Tuning a nanobody against a DUF1885 protein

A tryptophan sits in a loop of the DUF1885 domain-containing protein from Bacillales, just after a leucine and a glycine. It is the only one in this target, and it shares its neighborhood with a helix and a strand that both carry acidic side chains.

Target sequence: MGKHAFVYLVENSKQQDISIEQVLELLTYYTDITSKTGEQLGWSYDQRAFPYDIEEKQDENGHYLILRGNDPKYRYLLMGVSQKSLKDSKEATYIQITLPDRSSQGDVGKGNEMGKFLAKQLHGELHLFNERVMYFYKRK

Starting nanobody (VHH): QLQLVESGGGLVQAGGSMRLSCAASGSLVTYAMGWHRQAPGKQRELVAAIRSGRTYYDDSVKGRFTISRDNTKNTVYLQMNSLKVEDTAVYYCARRVIGGSGRDYWGQGTQVTVSS

Here is the predicted structure of the unmutated complex.
């Protein structure tokens, strides 16, 4: 069984909903700030800091991302967007990051790093793979 | 599977204009898109790229070529003005894989021939 991390969008978050396309945009920004992208908008590739290629999938499991390792220390991880029902017909949107059973320690590290990045960007509530909770919004 | 299909190439006289189109089978919104060209006996080279409102042009085409996109049609364009004989090449549309591997999705190319 895989392990999961979650970024919940809460009332005090920057936004209360997000699409998988918006998650991809945030990850694209993440790759820009963590790699040596040149003026050629990334076509200068001798060395890359970001260890995955990101692939969109749409199938019976919905619309999600596969981050496939492009470095031997990284295998893959998954990201999706879903909603959790709350009381009184309210819903909370979250980003789920999944480490499949064959994930590596590198995947765990990058999954945590990306979870923190996403939660920081969205002012979200991050539930890490080890179930620790971090808050990136002001609480009352 | 993403597919990219180029169109609009052909024969044109030097000084003329031509517009290339690249139709995609999927969304282009978050991706870097590029036009590359390969002249006979030369390596493929990046001509122009676009991502999130930012553009890049090779010095050899700056001021003459314009890349643009229409996200509602999943299409990228290359407007080529003041064409020169040295612009003769097969032009390829590419969508950058988001990540670090350098593997892109490529179209099959469209020939542009500029005659004197």
């Amino acid at each position: 069984m895989g392990k999961h991390a979650f970024v919940y969008l809460v009332e005090n978050s920057k936004q209360q909903d997000i699409s998988i396309e918006q998650v991809l945009e945030l990850l694209t920004y993440y790759t820009d700030i963590t790699s040596k992208t040149g003026e050629q908008l990334g076509w200068s590739y001798d060395q890359r800091a970001f260890p995955y290629d990101i692939e969109e999938k749409q199938d019976e499991n919905g619309h999600y991302l596969i981050l496939r390792g492009n470095d031997p220390k990284y295998r893959y991880l998954l990201m999706g967007v879903s909603q959790k029902s709350l009381k009184d017909s309210k819903e909370a949107t979250y980003i789920q990051i999944t480490l499949p059973d064959r994930s590596s320690q590198g995947d765990v590290g990058k999954g945590n790093e990306m979870g923190k990045f996403l939660a920081k960007q969205l002012h979200g509530e991050l539930h890490l793979f080890n179930e620790r909770v971090m808050y990136f919004y002001k609480r009352k | 599977q993403l597919q990219l299909v180029e169109s609009g190439g052909g024969l044109v006289q030097a000084g003329g204009s031509m517009r290339l189109s690249c139709a995609a089978s999927g969304s282009l919104v978050t991706y870097a898109m590029g036009w590359h060209r390969q002249a006979p006996g030369k390596q493929r080279e990046l001509v122009a790229a676009i991502r999130s409102g930012r553009t890049y042009y090779d010095d050899s085409v700056k001021g003459r070529f314009t890349i643009s996109r229409d996200n509602t049609k999943n299409t990228v364009y290359l407007q080529m003005n003041s064409l020169k004989v040295e612009d003769t090449a097969v032009y390829y549309c590419a969508r950058r894989v988001i990540g670090g591997s350098g593997r892109d999705y490529w179209g099959q190319g469209t020939q542009v021939t500029v005659s004197s």

Every structure and binding effect here was computed rather than measured. Numbering is sequential along each chain and follows no antibody scheme. In each round a script made replacements in the current lead, the best design so far. At first that was the starting nanobody, which could not be placed on the target with confidence.

Round 1 paired I50→M in CDR2 with I98→T in CDR3, and once they were introduced, the nanobody became a weaker binder in the prediction. One isoleucine became more flexible and the other smaller and polar, but neither design had a reliable pose to explain the loss.

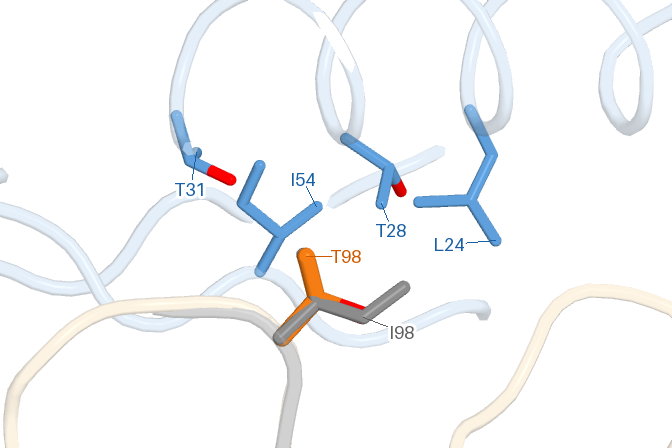
I98→T is shown with the old side chain in gray, the new one in orange, and target L24, T28, T31 and I54 in blue. The close-ups each come from a single predicted structure, whose polar contacts are dashed; the text follows the consensus of the predictions, so the two can differ.

Round 2 combined T30→I in CDR1 with I50→F and R54→M in CDR2, which according to the prediction made the binder worse at holding the target. All three added hydrophobic character, yet the placement stayed uncertain and none could be blamed individually.

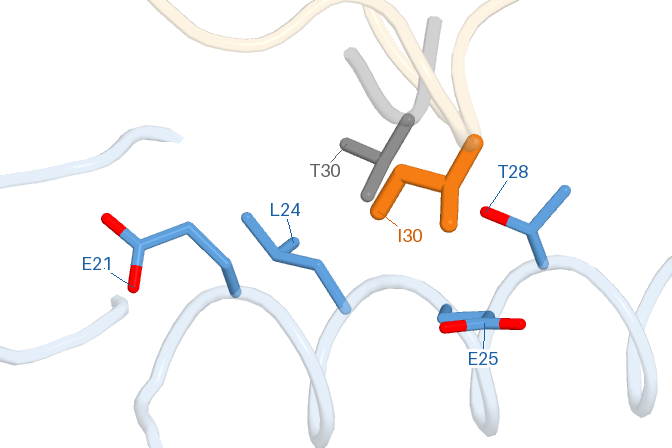
Binder T30→I is shown with target E21, L24, E25 and T28.

Round 3 applied R51→Y in CDR2, and contact with the target was expected to weaken. Giving up a positive charge may be costly against an acidic surface, though there were no trustworthy contacts to confirm that.

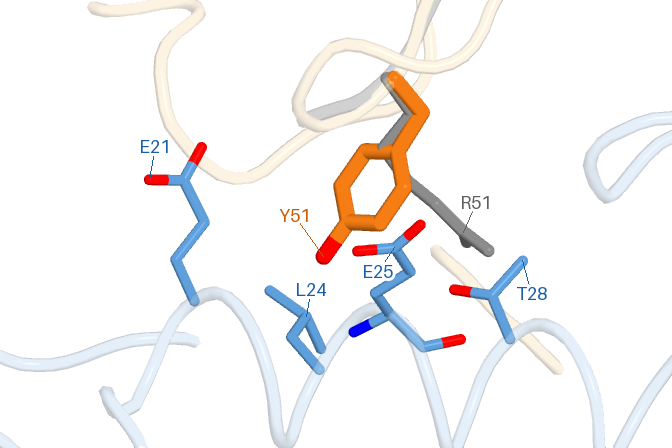
R51→Y appears near target E21, L24, E25 and T28, with the old binder laid onto the new pose.

In round 4, once A32→Y and M33→F in CDR1 and V97→W in CDR3 were introduced, modeled binding became weaker. The extra aromatic bulk did not settle the nanobody into a definite position, so the cause remained open.

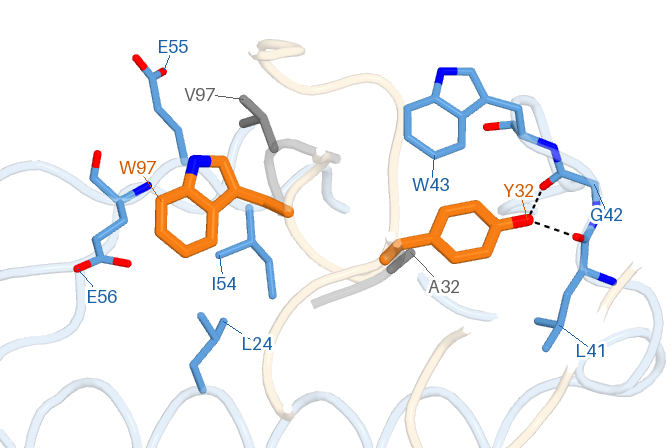
V97→W and A32→Y appear with target L24, W43, I54 and neighbors, with the old binder overlaid on the new pose.

Round 5 tried M33→N in CDR1 with G99→M in CDR3, and the prediction had the binder holding the target less well. A side chain in place of glycine restricts a loop's shapes, but without a dependable pose that was only a possible reason.

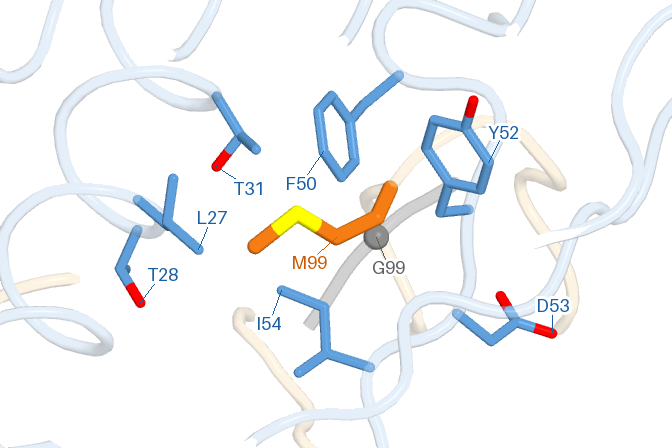
Binder G99→M is drawn among target T28, T31, F50, Y52 and I54.

When R96→Y was applied to CDR3 in round 6, the interaction was predicted to weaken. As in round 3, an arginine had given way to a neutral ring, which hinted that charge mattered, although the binding geometry was still unresolved.

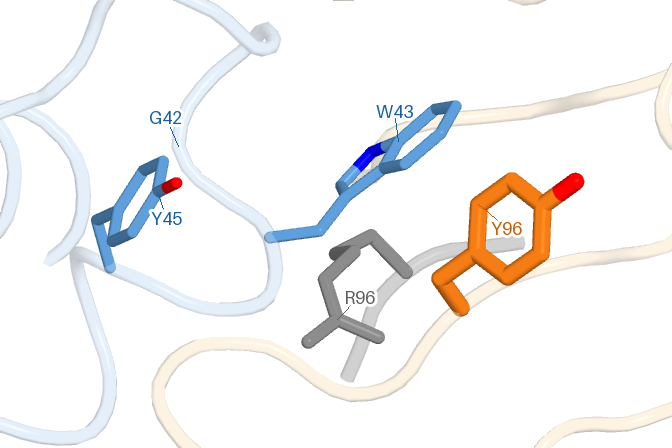
Binder R96→Y is shown beside target G42, W43 and Y45.

Round 7 introduced Y31→A and G34→S in CDR1, and the nanobody became a weaker predicted binder. One replacement removed a ring and the other added a small polar group. With the docking uncertain, contacts offered no explanation.

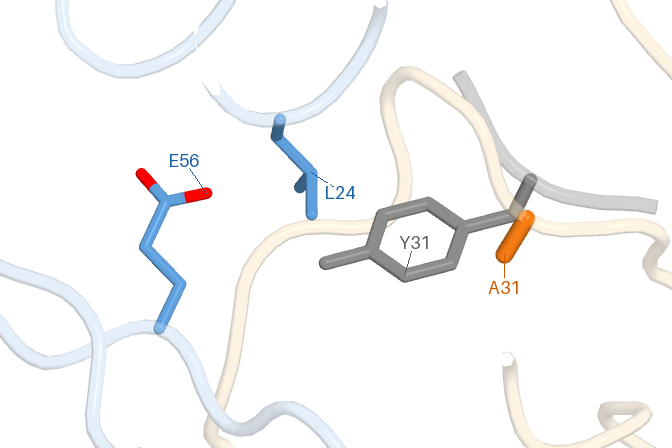
Binder Y31→A is shown with target L24 and E56.

According to the prediction for round 8, D104→G in CDR3 made the binder worse at holding the target. No reliable complex emerged to show why, but since this removed an acid, a more positive net charge was evidently not enough.

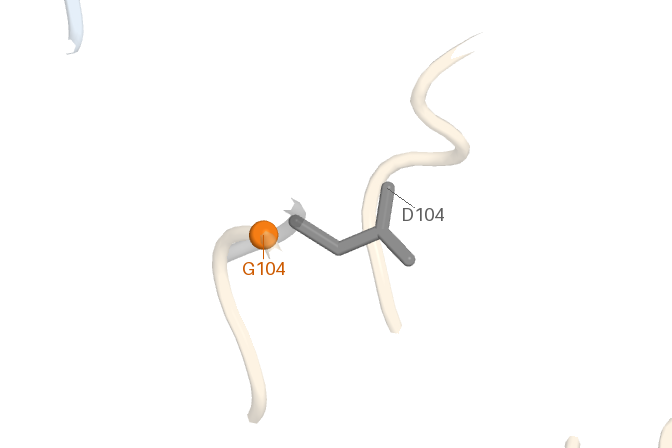
D104→G is shown with the old binder laid onto the new pose and no target residue close enough to draw.

When round 9 applied I98→W in CDR3, the computed hold on the target weakened. The larger side chain may have fit poorly, though neither version had a credible pose in which to check.

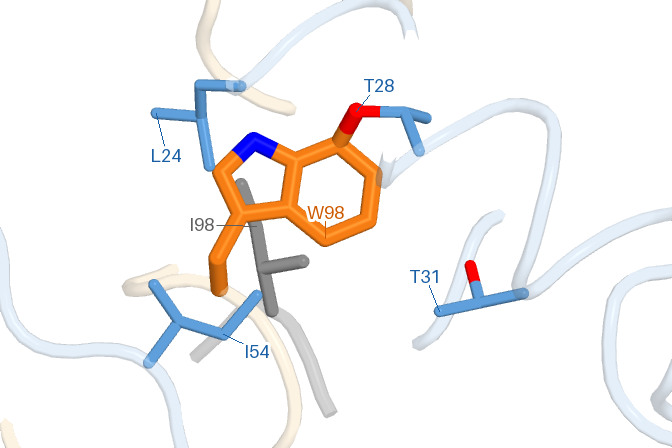
Binder I98→W is drawn with target L24, T28, T31 and I54.

Once G34→W went into CDR1 in round 10, the nanobody was expected to bind more weakly. Round 7 had also replaced this glycine, so the position may have little room for a side chain. Placement was again doubtful, and the starting sequence remained the current lead.

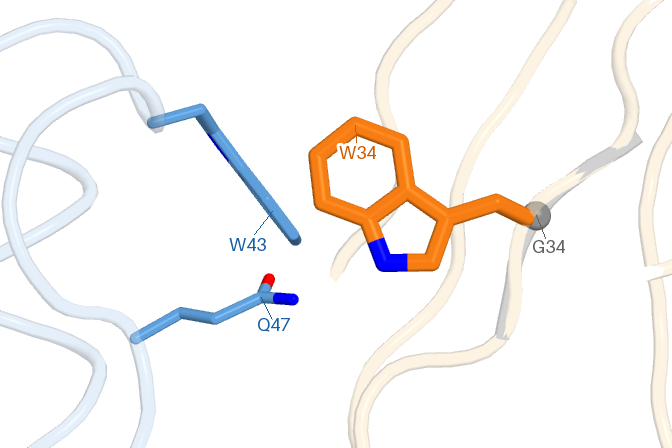
G34→W appears near target W43 and Q47, with the old binder overlaid on the new pose.

Round 11 tried Y56→K in CDR2, which according to the prediction made the binder better at holding the target. The tyrosine version had no reliable placement, whereas this one did, with K56 resting against L41 and G42 in the target's loop. Lysine is slimmer and more flexible than tyrosine, and it may have laid its carbon chain along that loop while leaving its charge in water. The design carrying K56 became the current lead.

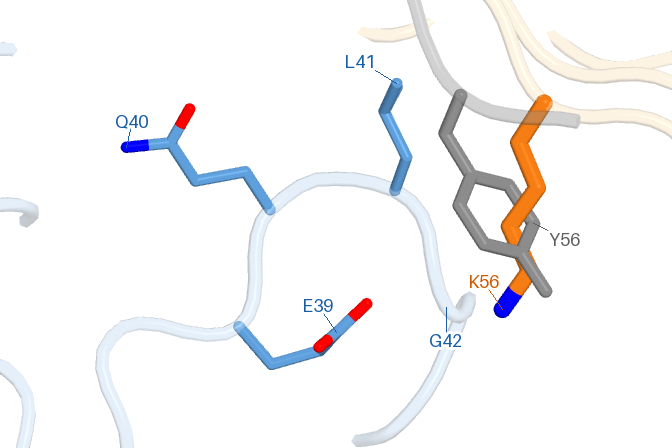
Binder Y56→K is shown beside target E39, Q40, L41 and G42.

When K56→F in CDR2 and I98→W in CDR3 were applied in round 12, contact with the target was predicted to weaken sharply. In the current lead, K56 lay against target L41 and G42, while I98 nestled against target L24, T28 and I54 and made a backbone-to-backbone hydrogen bond with I54. Afterward the pose was no longer trustworthy. Restoring a ring at 56 may have undone the previous gain, or tryptophan may have crowded the space between the target's helix and strand. Neither was kept.

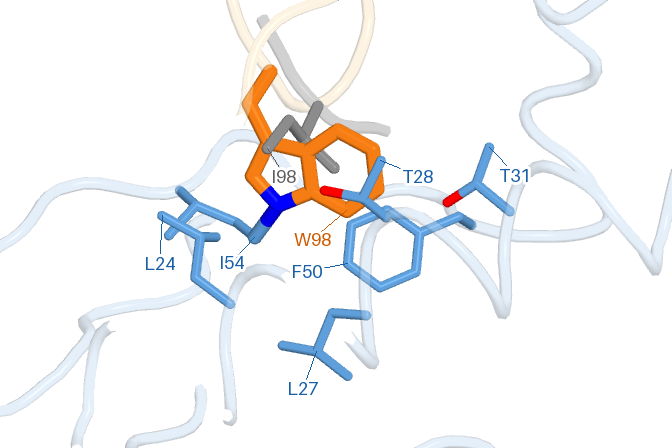
Binder I98→W is drawn among target L24, L27, T28, T31, F50 and I54.

Round 13 brought T30→I in CDR1 and G100→P in CDR3, and once they were introduced, the nanobody became a tighter predicted binder. T30 had touched E25 on the target helix, and I30 reached L24 as well. G100 had hydrogen-bonded through its backbone to target D53, whereas P100, which has no amide hydrogen to donate, lay against target P51, Y52 and D53.

Elsewhere, binder Y31 left target L24, binder R96 left target Y45, and binder D104 lost its hydrogen bond to target W43. Broader nonpolar contact and a stiffer CDR3 plausibly outweighed those losses, though the credit could not be divided. Both replacements were carried forward.

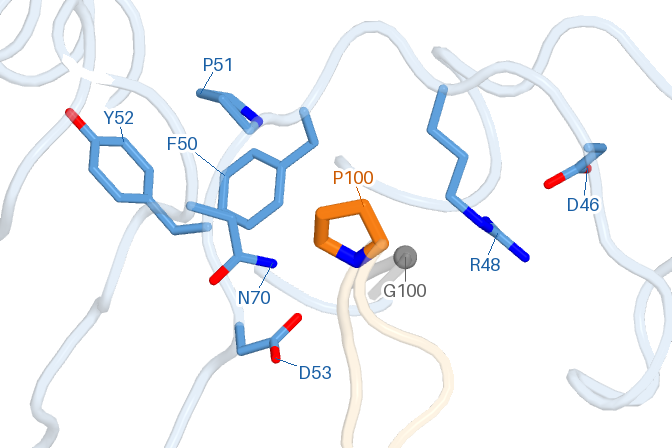
Binder G100→P is shown with target F50, P51, Y52, D53 and N70.

Round 14 combined A32→I in CDR1, R54→I in CDR2 and G102→A in CDR3, and by the prediction the binder became far worse at holding the target. Beforehand, A32 sat against target W43, R54 only grazed target L41, and G102 had no consistent partner. The variant could not be placed reliably, and those modest contacts did not explain so large a drop.

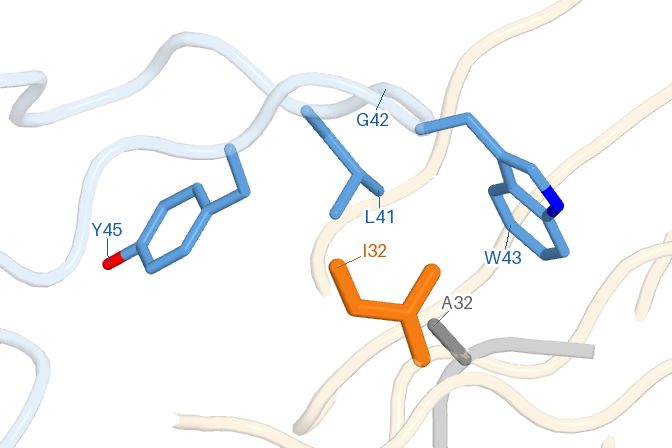
Binder A32→I is shown beside target L41, G42, W43 and Y45.

When round 15 applied just R54→I and G102→A, the interaction was again expected to weaken greatly. The defined pose disappeared, taking with it the light touch of R54 on target L41, so this pair was damaging even without A32→I. Perhaps the arginine's charge helped near the acidic helix, or CDR3 needed a backbone shape that glycine allows. The current lead stayed as it was.

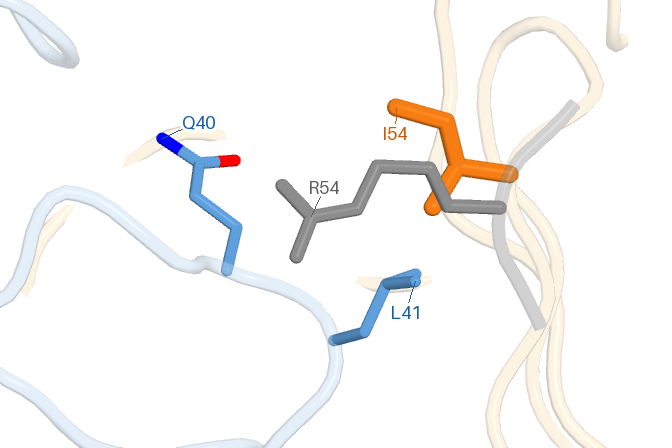
Binder R54→I is drawn with target Q40 and L41.

In round 16, once A32→R in CDR1 and R51→G in CDR2 were introduced, the nanobody became a much weaker binder in the model. A32 had rested on target W43 and R51 had formed a salt bridge with target D32, but the variant had no convincing placement. Losing the long side chain at 51 was one plausible cause, and pushing a bulky charge toward the tryptophan was another.

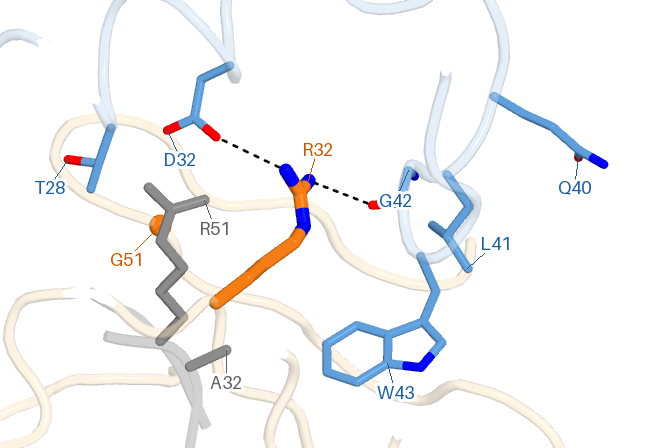
Binder A32→R and R51→G appear with target T28, D32, L41 and W43.

Round 17 made I30→A, A32→I and M33→G, all in CDR1, and according to the prediction the binder held the target better. The pose shifted. I30 had leaned on target L24 and E25 in the helix, while A30 sat against I54 in the target's strand and shared a backbone-to-backbone hydrogen bond with it. Binder position 32 moved from target W43 to Y45, and position 33 only brushed W43 before and after.

Binder L28 gained both packing and a backbone pairing with target E56, and binder R51 gained packing against target D32. In exchange, binder Y31 lost its hydrogen bond to target E56, and binder A49 and V97 came away from target W43 and D53, respectively. Smaller residues at 30 and 33 may have let CDR1 line up along the strand, but no replacement was isolated. All three passed into the current lead.

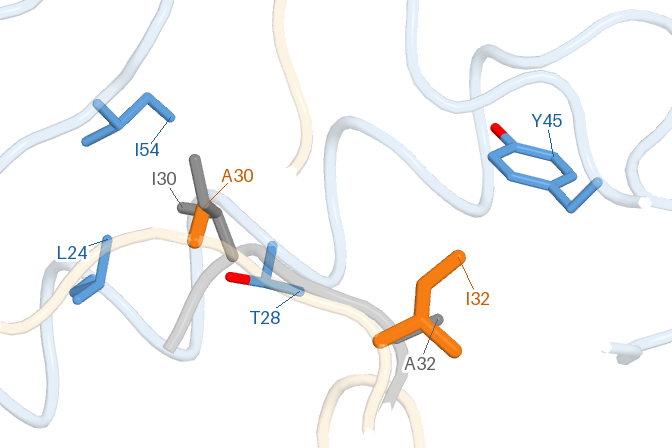
I30→A and A32→I appear with target L24, T28, Y45 and I54, with the old binder laid onto the new pose.

When V29→I was applied to CDR1 in round 18, contact with the target was predicted to strengthen. Both side chains lay against target E55, and isoleucine's extra carbon may have covered more of the glutamate's nonpolar stem. The backbone of binder G102 switched its hydrogen bond from target R48 to Q47, binder V97 lost its backbone bond to Q47, and binder R51 lost its salt bridge with target D32. The gain may therefore have involved adjustments well beyond position 29. The replacement was kept.

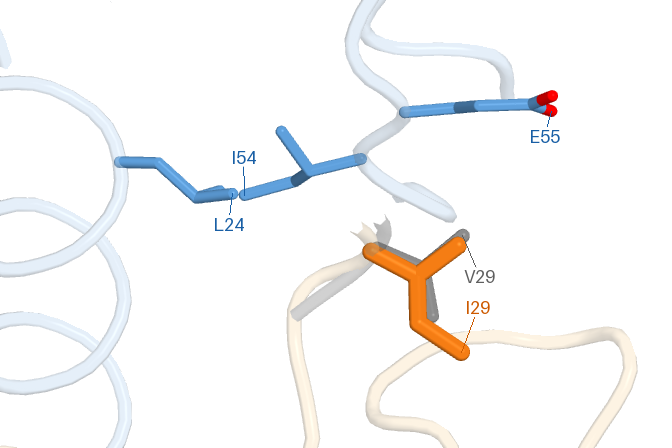
Binder V29→I is shown with target L24, I54 and E55.

The round 18 design was the best overall, with a confidently modeled interface and far better predicted binding than the start. Its net replacements were V29→I, T30→A, A32→I, M33→G, Y56→K and G100→P.

Final sequence: QLQLVESGGGLVQAGGSMRLSCAASGSLIAYIGGWHRQAPGKQRELVAAIRSGRTKYDDSVKGRFTISRDNTKNTVYLQMNSLKVEDTAVYYCARRVIGPSGRDYWGQGTQVTVSS

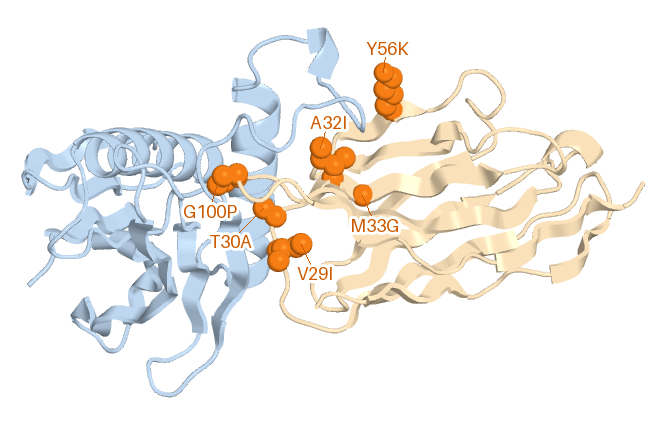
The whole final complex is shown with the target in pale blue, the binder in pale orange, and side chains that differ from the start as orange spheres.

Against this target, the predictions favored a CDR1 that paired its backbone with the strand, binder L28 with target E56 and binder A30 with target I54. That arrangement came with small residues at 30 and 33 and an isoleucine at 29 against target E55. They also favored surrounding target W43 with mostly nonpolar surface, supplied in the final model by binder I32, A49 and A94, framework H36 and L46, and R96, which also hydrogen-bonded to the tryptophan's backbone.

Along the helix, the preference was for polar and positive CDR2 side chains. Binder R51 hydrogen-bonded to target T31, binder S52 bonded to the backbone of target E25, and binder R54 ended up forming the salt bridge with target D32. In CDR3, the favored arrangement put aliphatic I98 against target T31 and F50, proline at 100 against target P51 through D53, and glycines at 99 and 102 bonding through their backbones to target Q47. Lysine was preferred to tyrosine at binder position 56, although it was not among the final contacts.

The predictions argued against replacing the binder's arginines at 51, 54 and 96, filling in its glycines at 34, 99 and 102, or adding aromatic bulk, especially at 98. Several of those warnings came from combined replacements or uncertain poses, so they are tentative: A32→I appeared in both a large predicted loss and a predicted gain, depending on what accompanied it.